# A nanobody against a helical site on a Mycobacteriales HD domain-containing protein

The site on this HD domain-containing protein from Mycobacteriales posed a problem of mixed chemistry. Acidic side chains and an arginine lay beside alanines, tryptophans and an isoleucine, so a binder had to cover nonpolar surface while accommodating charges of both signs.

Target sequence: MSSNDLHDEVEARLAPWQQQLGSDRAAYTNHVLRVLTLCDLLAADQQPRPSTREEFLTAAVLHDIGIWSAGSFDYLAPSCDQARAWLASIDRDDSTGLVVSMIDQHHKLRPAGPPHDPVEIFRRADAIDVERGLLGRFGISRGTYRDLAKRYPNHGFHRRLVSLAARRLRTHPTSPLPMLKW

Starting nanobody: QVQLVESGGGLVQAGDSLTLSCAASGRTFILFVAGWFRQHPGKEREFVASINLRSGKTYYADSVKGRFTISRDDVKNMVYLQMNSLKPEDTAVYYCAAGYNPLRVTLAESYDYWGQGTQVTVSS

Backbone model:
Amino acid sequence: MSSNDLHDEVEARLAPWQQQLGSDRAAYTNHVLRVLTLCDLLAADQQPRPSTREEFLTAAVLHDIGIWSAGSFDYLAPSCDQARAWLASIDRDDSTGLVVSMIDQHHKLRPAGPPHDPVEIFRRADAIDVERGLLGRFGISRGTYRDLAKRYPNHGFHRRLVSLAARRLRTHPTSPLPMLKW
Amino acid sequence: QVQLVESGGGLVQAGDSLTLSCAASGRTFILFVAGWFRQHPGKEREFVASINLRSGKTYYADSVKGRFTISRDDVKNMVYLQMNSLKPEDTAVYYCAAGYNPLRVTLAESYDYWGQGTQVTVSS
């Protein structure tokens, strides 16, 4: 799948939420594209590539969608609800268990499984992007991430996340990052 | 991009049947939904029928249920509206539409691409 084809597949899946995403759409689209590309790199020689699989496309597009669709930093459950609805609408209920696990566990601090497992691949890919590749984790060098970020620029995504976390800390001082799981 | 071209409209008598066709071209493989809307003179477009391009599930407005059938041919990238037992109140411009939102298929806002329309006139 070419990079143009991947962009089209992501944009098509984001379209139902374009109004809620608003001015954040470019930033979120590029985050999703970086995560899917990282999944492919982390999966090494797995076939089919994660970025061509509906489970990964749906999980990547919808994993943070609850930030906008529910307007809440408690977004994991709303994101999973949207993923269930999406999968039903495309006749892929068979993938619900895996996709919900990928979304629900993507902020888990400890491994969600072995390195080849889709849930763990997705968790690692999102962690690398949240860290902006600075930690060089999971075999992805800082240079590799830098090249990825040139292709899919941040567009203020990380500033947006910091702003939301800061707002949450003011209103929920004992639960500033409710999505984190041990 | 996707382009949609309708055909098959015309003048018919009440009780007649007519088939509308919609030819889709471009990057059609990423579409999730296709449908038909119609616009009566001086009114807003209203939903007629839709088909989920992944599941094949169909949806119809109450005013056409039992008389109209939507179908598709994925090989030819065609969507059809078979209209039976036509009535004068079916007179309208019919629009083919397609898009990415299979969750809210009766809303015009869920459709990203539109044809230019084909006139159907049903005389009494």
């Amino acid at each position: 799948m070419s990079s143009n084809d991947l962009h089209d597949e992501v944009e098509a899946r984001l379209a139902p939420w374009q109004q809620q995403l608003g001015s954040d759409r470019a930033a979120y689209t590029n985050h999703v594209l970086r995560v899917l590309t990282l999944c492919d790199l982390l999966a090494a020689d797995q076939q089919p590539r994660p970025s061509t699989r509906e489970e990964f496309l749906t999980a990547a597009v919808l994993h943070d969608i609850g930030i906008w669709s529910a307007g809440s930093f408690d977004y994991l459950a709303p994101s999973c609800d949207q993923a269930r609805a999406w999968l039903a609408s495309i006749d892929r209920d068979d993938s619900t268990g895996l996709v919900v696990s990928m979304i629900d566990q993507h902020h888990k601090l400890r491994p969600a499984g072995p390195p080849h497992d889709p849930v763990e691949i997705f968790r690692r890919a999102d962690a690398i992007d949240v860290e902006r590749g600075l930690l060089g984790r999971f075999g992805i060098s800082r240079g590799t991430y830098r090249d990825l970020a040139k292709r899919y620029p941040n567009h203020g995504f990380h500033r947006r996340l910091v702003s939301l976390a800061a707002r949450r800390l003011r209103t929920h001082p004992t639960s500033p990052l409710p999505m984190l799981k041990w | 991009q996707v382009q949609l071209v309708e055909s098959g409209g015309g003048l018919v008598q009440a009780g007649d049947s007519l088939t509308l066709s919609c030819a889709a071209s471009g990057r059609t493989f990423i579409l999730f939904v296709a449908g038909w809307f119609r616009q009566h003179p001086g009114k807003e477009r209203e939903f007629v029928a839709s088909i989920n391009l992944r599941s094949g599930k169909t949806y119809y407005a109450d005013s056409v249920k039992g008389r109209f059938t939507i179908s598709r041919d994925d090989v030819k990238n065609m969507v059809y509206l078979q209209m039976n037992s036509l009535k004068p109140e079916d007179t309208a411009v019919y629009y083919c539409a397609a898009g990415y939102n299979p969750l809210r298929v009766t809303l015009a806002e869920s459709y990203d691409y539109w044809g230019q329309g084909t006139q159907v006139t049903v005389s009494s």

All structures and outcomes were computed rather than measured, with each mutation judged from a predicted interface. Numbering runs sequentially along each chain and follows no antibody scheme. Each trial was built on and compared with the best design up to that point, called the reference.

At the start, the binder's CDR1 loop lay along the target helix bearing Asp5, Asp8 and Ala12. CDR2 met target Ser89 to Asp91, and CDR3 reached from Ala12 and Pro16 across to Trp86 and Ser89.

## CDR2 and the surface around target Trp86

In trial 1, mutation of binder Arg54 to Glu in CDR2 sharply decreased predicted affinity. The arginine had rested against target Ile90, close to the like charge of Arg13. Reversing the charge might have relieved that repulsion, but no reliable complex emerged. One possible reason is that the target's acidic residues disfavored another carboxylate.

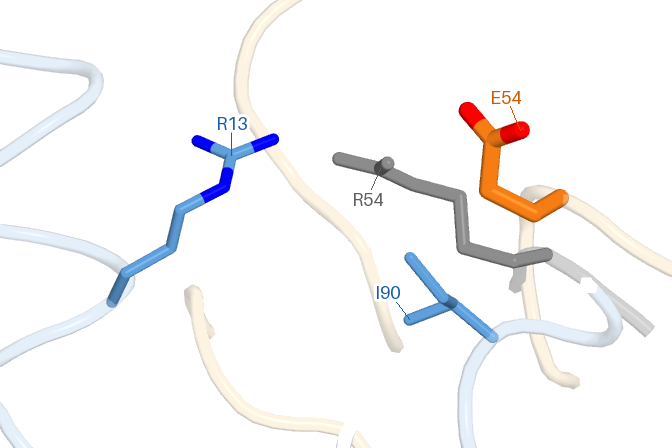
Binder Arg54 to Glu beside target Arg13 and Ile90, with the old side chain gray, the new one orange and target residues blue. These views use one predicted model apiece and draw its polar contacts as dashes; the discussion ignores those that don't recur across predictions.

Trial 2 combined binder Phe29 to Arg and Phe32 to Ile in CDR1 with Pro102 to Leu in CDR3, and came out far behind in the prediction. Phe29 had only grazed target Glu9, whereas Phe32 had contacted Ala12, Arg13, Trp86 and Ile90, and Pro102 had lain against Trp86 and Ser89. The variant could not be placed with confidence. Loss of either ring beside target Trp86 was a plausible cause, though no mutation was isolated.

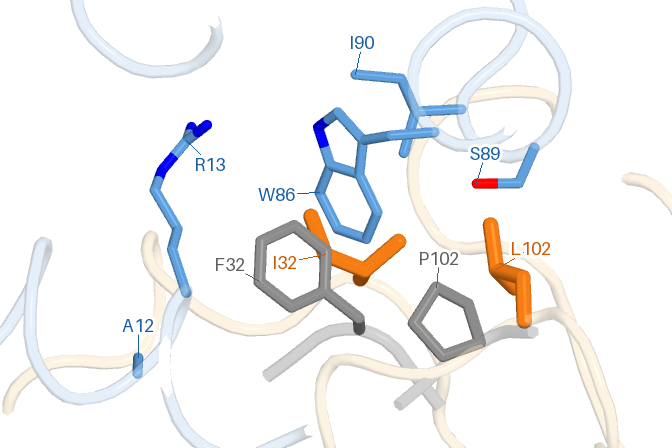
Binder Phe32 to Ile and Pro102 to Leu, with target Ala12, Arg13, Trp86, Ser89 and Ile90.

## CDR3 and the acidic helix facing CDR1

Predicted affinity increased in trial 3, which changed binder Tyr100 to His in CDR3. The smaller ring covered target Ala12 and Ala15, as tyrosine had. Elsewhere, binder Phe29 gained contact with target Asp5, and binder Leu103 with target Ser89, so the benefit may have been indirect. This variant became the reference.

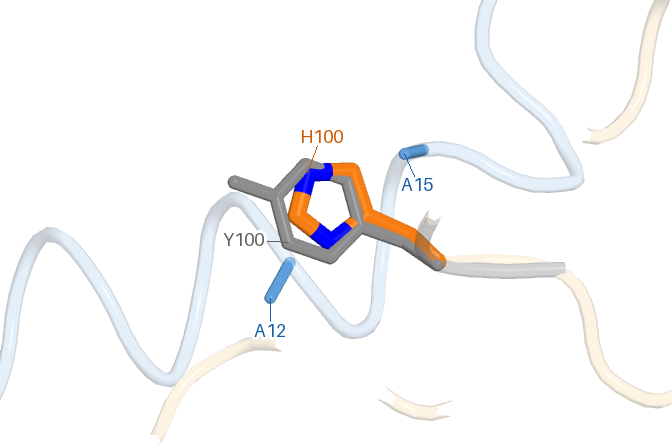
Binder Tyr100 to His beside target Ala12 and Ala15.

Trial 4 paired binder Arg27 to Ala in CDR1 with Pro102 to Phe, and predicted affinity decreased steeply. Arg27 had formed salt bridges with target Asp5 and Asp8, which alanine cannot make. Phenylalanine also put a bulky ring where the compact proline had met target Trp86 and Ser89. Either mutation could explain why no dependable binding geometry was found.

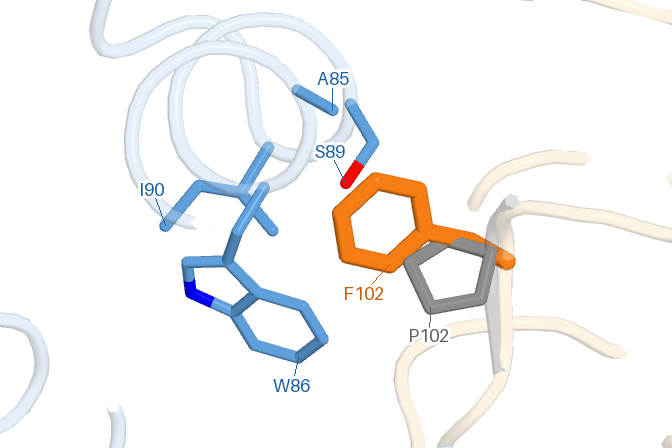
Binder Pro102 to Phe, overlaid on the earlier design's pose, with target Ala85, Trp86, Ser89 and Ile90.

Binder Ile30 to Phe, tested alone in trial 5, fell far behind in the prediction. This CDR1 isoleucine had sat against target Asp8 and Ala12. The modelled complex was too uncertain to show where the larger ring went, and the contacts did not explain the loss.

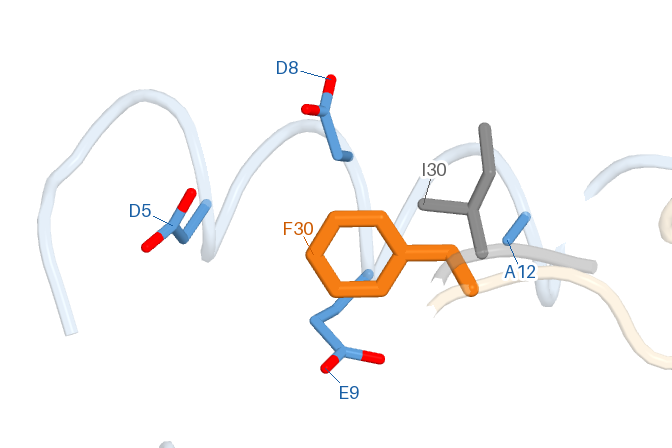
Binder Ile30 to Phe near target Asp5, Asp8, Glu9 and Ala12.

In trial 6, binder Arg27 to Phe, Phe29 to Tyr and Asp112 to Arg together greatly decreased predicted affinity. Arg27 had paired with target Asp5 and Asp8, Phe29 had lain along Asp5, Asp8 and Glu9, and Asp112 in CDR3 had scarcely reached target Gln18. The variant had no well-defined placement. Removing a positive charge from beside the acidic helix was again a candidate cause, although the other mutations may have contributed.

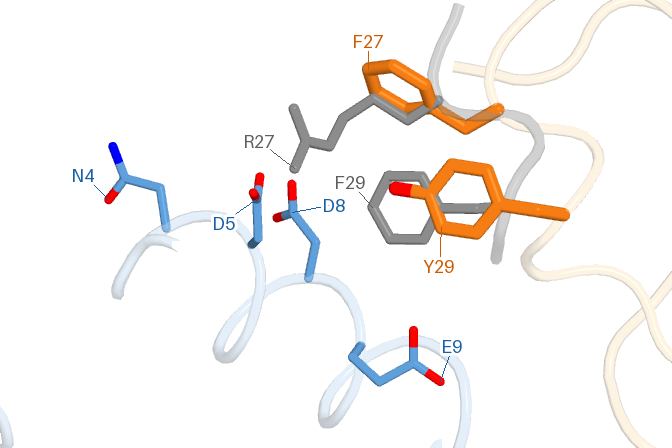
Binder Phe29 to Tyr and Arg27 to Phe, with target Asn4, Asp5, Asp8 and Glu9.

## The surface from target Pro16 to Trp86

Trial 7 changed binder His100 to Arg and Asn101 to Gly, and finished far behind the reference in the prediction. These CDR3 neighbors had covered target Ala12, Ala15 and Pro16, and no trustworthy complex was obtained without them. A long, charged side chain may have suited the alanines poorly, or glycine may have loosened the loop while giving up the proline contact.

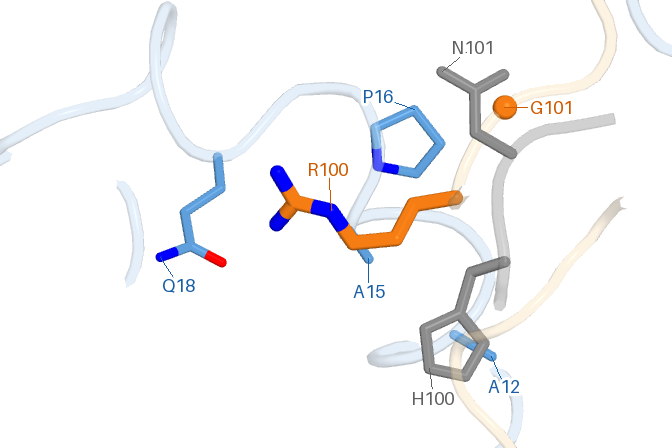
Binder His100 to Arg and Asn101 to Gly, with target Ala12, Ala15, Pro16 and Gln18.

Binder Arg27 to Met, Pro102 to Gly and Leu103 to Ile produced a large decrease in predicted affinity in trial 8. Methionine offered length without the charge needed for salt bridges, and glycine removed the ring beside target Trp86. Isoleucine branches closer to the backbone than leucine, which had fitted against target Trp17, Ala85 and Ser89. The binder's position became uncertain, and the three effects could not be separated.

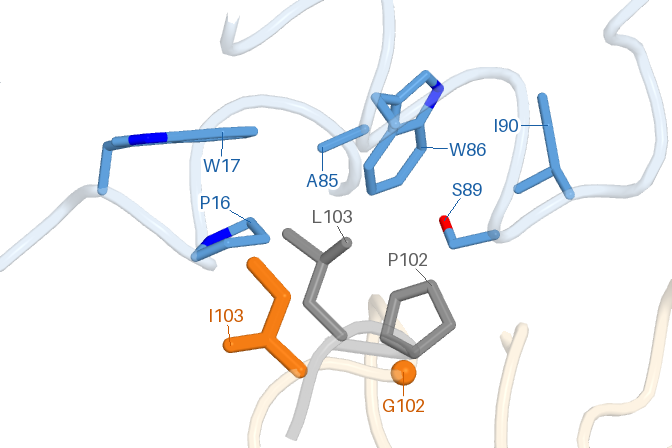
Binder Leu103 to Ile and Pro102 to Gly, overlaid on the earlier design's pose, near target Trp17, Ala85, Trp86 and Ser89.

Trial 9 introduced binder Phe32 to Met, His100 to Tyr and Asn101 to Leu, and the prediction put it far behind. No new contacts could be assigned reliably. Tyrosine had already fitted over target Ala12 and Ala15 in the starting design, so the likelier causes were loss of the Phe32 ring at target Trp86 or of Asn101 at target Pro16.

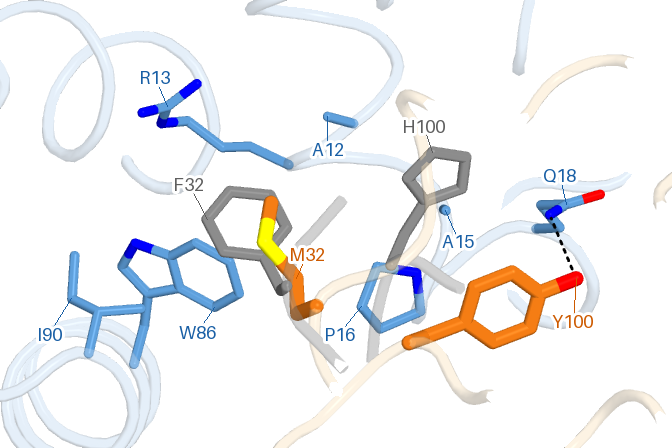
Binder His100 to Tyr and Phe32 to Met, near target Ala12, Arg13, Ala15, Trp86 and Ile90.

In trial 10, binder Asn101 to Val alone decreased predicted affinity by a wide margin. Valine still touched target Pro16, but the binder shifted. Its Arg27 exchanged salt bridges with target Asp5 and Asp8 for one with Glu11, while its Phe29 gained contact with Glu11 and its His100 with Pro16. Asparagine may therefore have supported a loop shape that the branched, nonpolar valine did not.

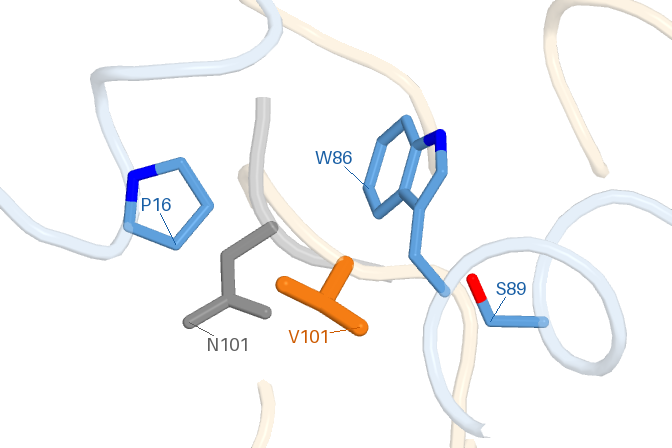
Binder Asn101 to Val, with target Pro16, Trp86 and Ser89.

Binder Phe32 to Met, Pro102 to Phe and Leu103 to Ile left trial 11 far behind in the prediction. The original residues had jointly covered the patch around target Trp17, Trp86 and Ile90. All three replacements were hydrophobic, yet no convincing complex resulted, suggesting that this patch was sensitive to side-chain shape.

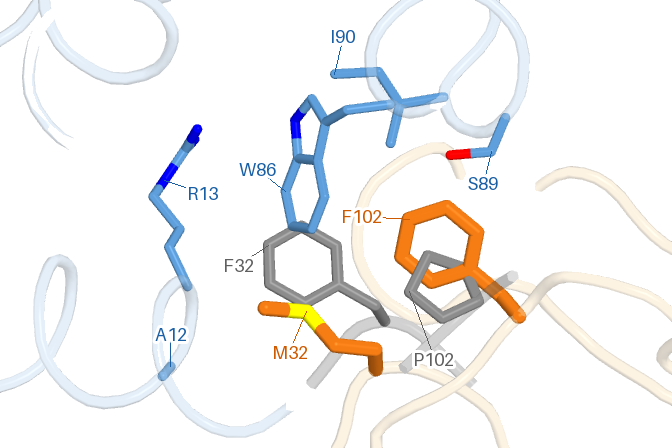
Binder Phe32 to Met and Pro102 to Phe, with target Ala12, Arg13, Trp86, Ser89 and Ile90.

## The loops around target Glu9 and Ile90

Trial 12 combined binder Ile30 to Phe, Asn52 to Ser and His100 to Tyr, and came out ahead in the prediction. Phe30 lay across target Asp5, Asp8 and Glu9, and Tyr100 kept the contacts with Ala12 and Ala15. In CDR2, the hydrogen bond from Asn52 to the backbone of target Ser89 gave way to a marginal contact. Binder Arg54 gained a salt bridge with target Glu9 and binder Ser55 reached Ile90, while binder Arg27, Phe29 and Leu103 each lost some packing.

Phe30 alone had fared poorly, and tyrosine had earlier trailed histidine, so these effects appeared to depend on context. The smaller Ser52 may have let the binder settle differently, but it was never tested alone. All three mutations were carried forward.

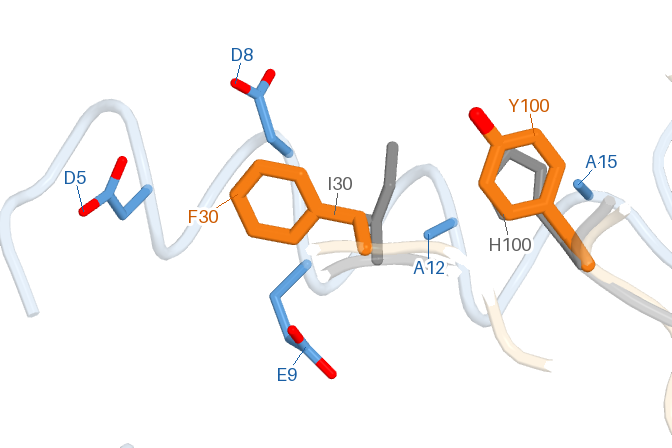
Binder His100 to Tyr and Ile30 to Phe, with target Asp5, Asp8, Glu9, Ala12 and Ala15.

Mutation of binder Phe29 to Val in trial 13 increased predicted affinity and was retained. By then the phenylalanine only brushed target Glu9, and valine made no persistent contact with the target. The large ring appeared dispensable, although the contacts did not explain the gain.

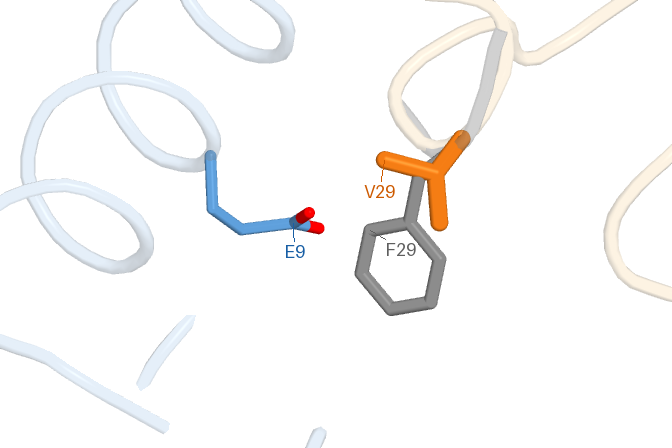
Binder Phe29 to Val, shown with target Glu9.

With binder Arg27 to Lys and Ser55 to Ala, trial 14 moved ahead in the prediction and became the reference. Lysine preserved the salt bridge with target Asp8, and alanine, like serine, rested on target Ile90. A methyl group may have suited that nonpolar neighbor better than a hydroxyl-bearing side chain, but neither mutation could be credited separately.

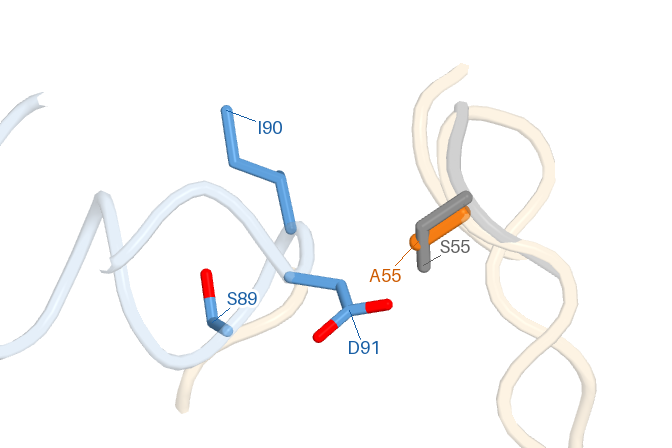
Binder Ser55 to Ala beside target Ser89, Ile90 and Asp91.

Trial 15 changed binder Phe32 to Ile, Asn101 to Gly and Leu103 to Tyr, and predicted affinity decreased sharply. Phe32 had bridged the two target helices, Asn101 had met target Pro16, and Leu103 had nestled against Trp17, Ala85 and Trp86. The variant could not be positioned reliably, perhaps because two of these side chains shrank while the third grew larger and more polar.

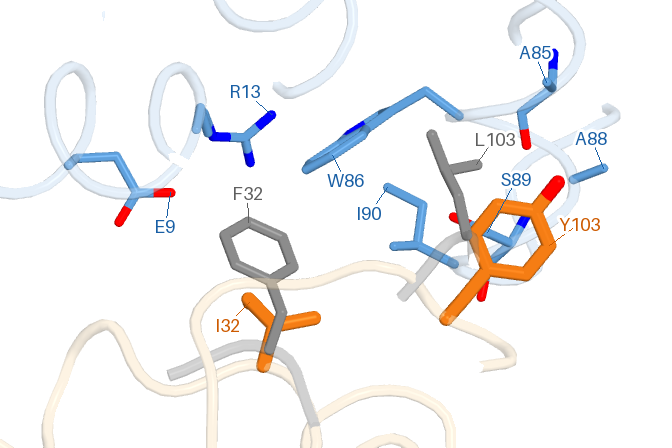
Binder Leu103 to Tyr and Phe32 to Ile, overlaid on the earlier design's pose, near target Arg13, Ala85, Trp86 and Ile90.

## The interface as a whole

The design from trial 14 was the best overall, with a confidently modelled interface and predicted affinity far above that of the start. It carried Arg27 to Lys, Phe29 to Val, Ile30 to Phe, Asn52 to Ser and Ser55 to Ala.

Final nanobody: QVQLVESGGGLVQAGDSLTLSCAASGKTVFLFVAGWFRQHPGKEREFVASISLRAGKTYYADSVKGRFTISRDDVKNMVYLQMNSLKPEDTAVYYCAAGYNPLRVTLAESYDYWGQGTQVTVSS

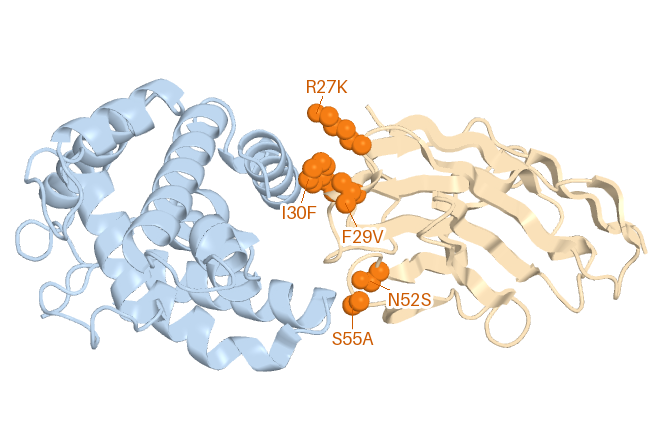
The final complex, with the target pale blue, the binder pale orange and side chains that differ from the start as orange spheres.

The predictions favored a closely fitted core of binder residues: aromatic Phe32 across both helices, compact Pro102 on target Trp86, aliphatic Leu103 by the two tryptophans, Asn101 at target Pro16, and a tyrosine or histidine ring at position 100 over the alanines. Around this core they favored positive charges at binder positions 27 and 54, facing target Asp8 and Glu9, and small side chains at 29 and 55. Phe30 was favored only in company with Ser52 and Tyr100.

The predictions argued most directly against glutamate at binder position 54 and valine at 101. Every variant that removed the charge at 27 or replaced Phe32, Pro102 or Leu103 also fell far behind, although those mutations were tested only in combinations.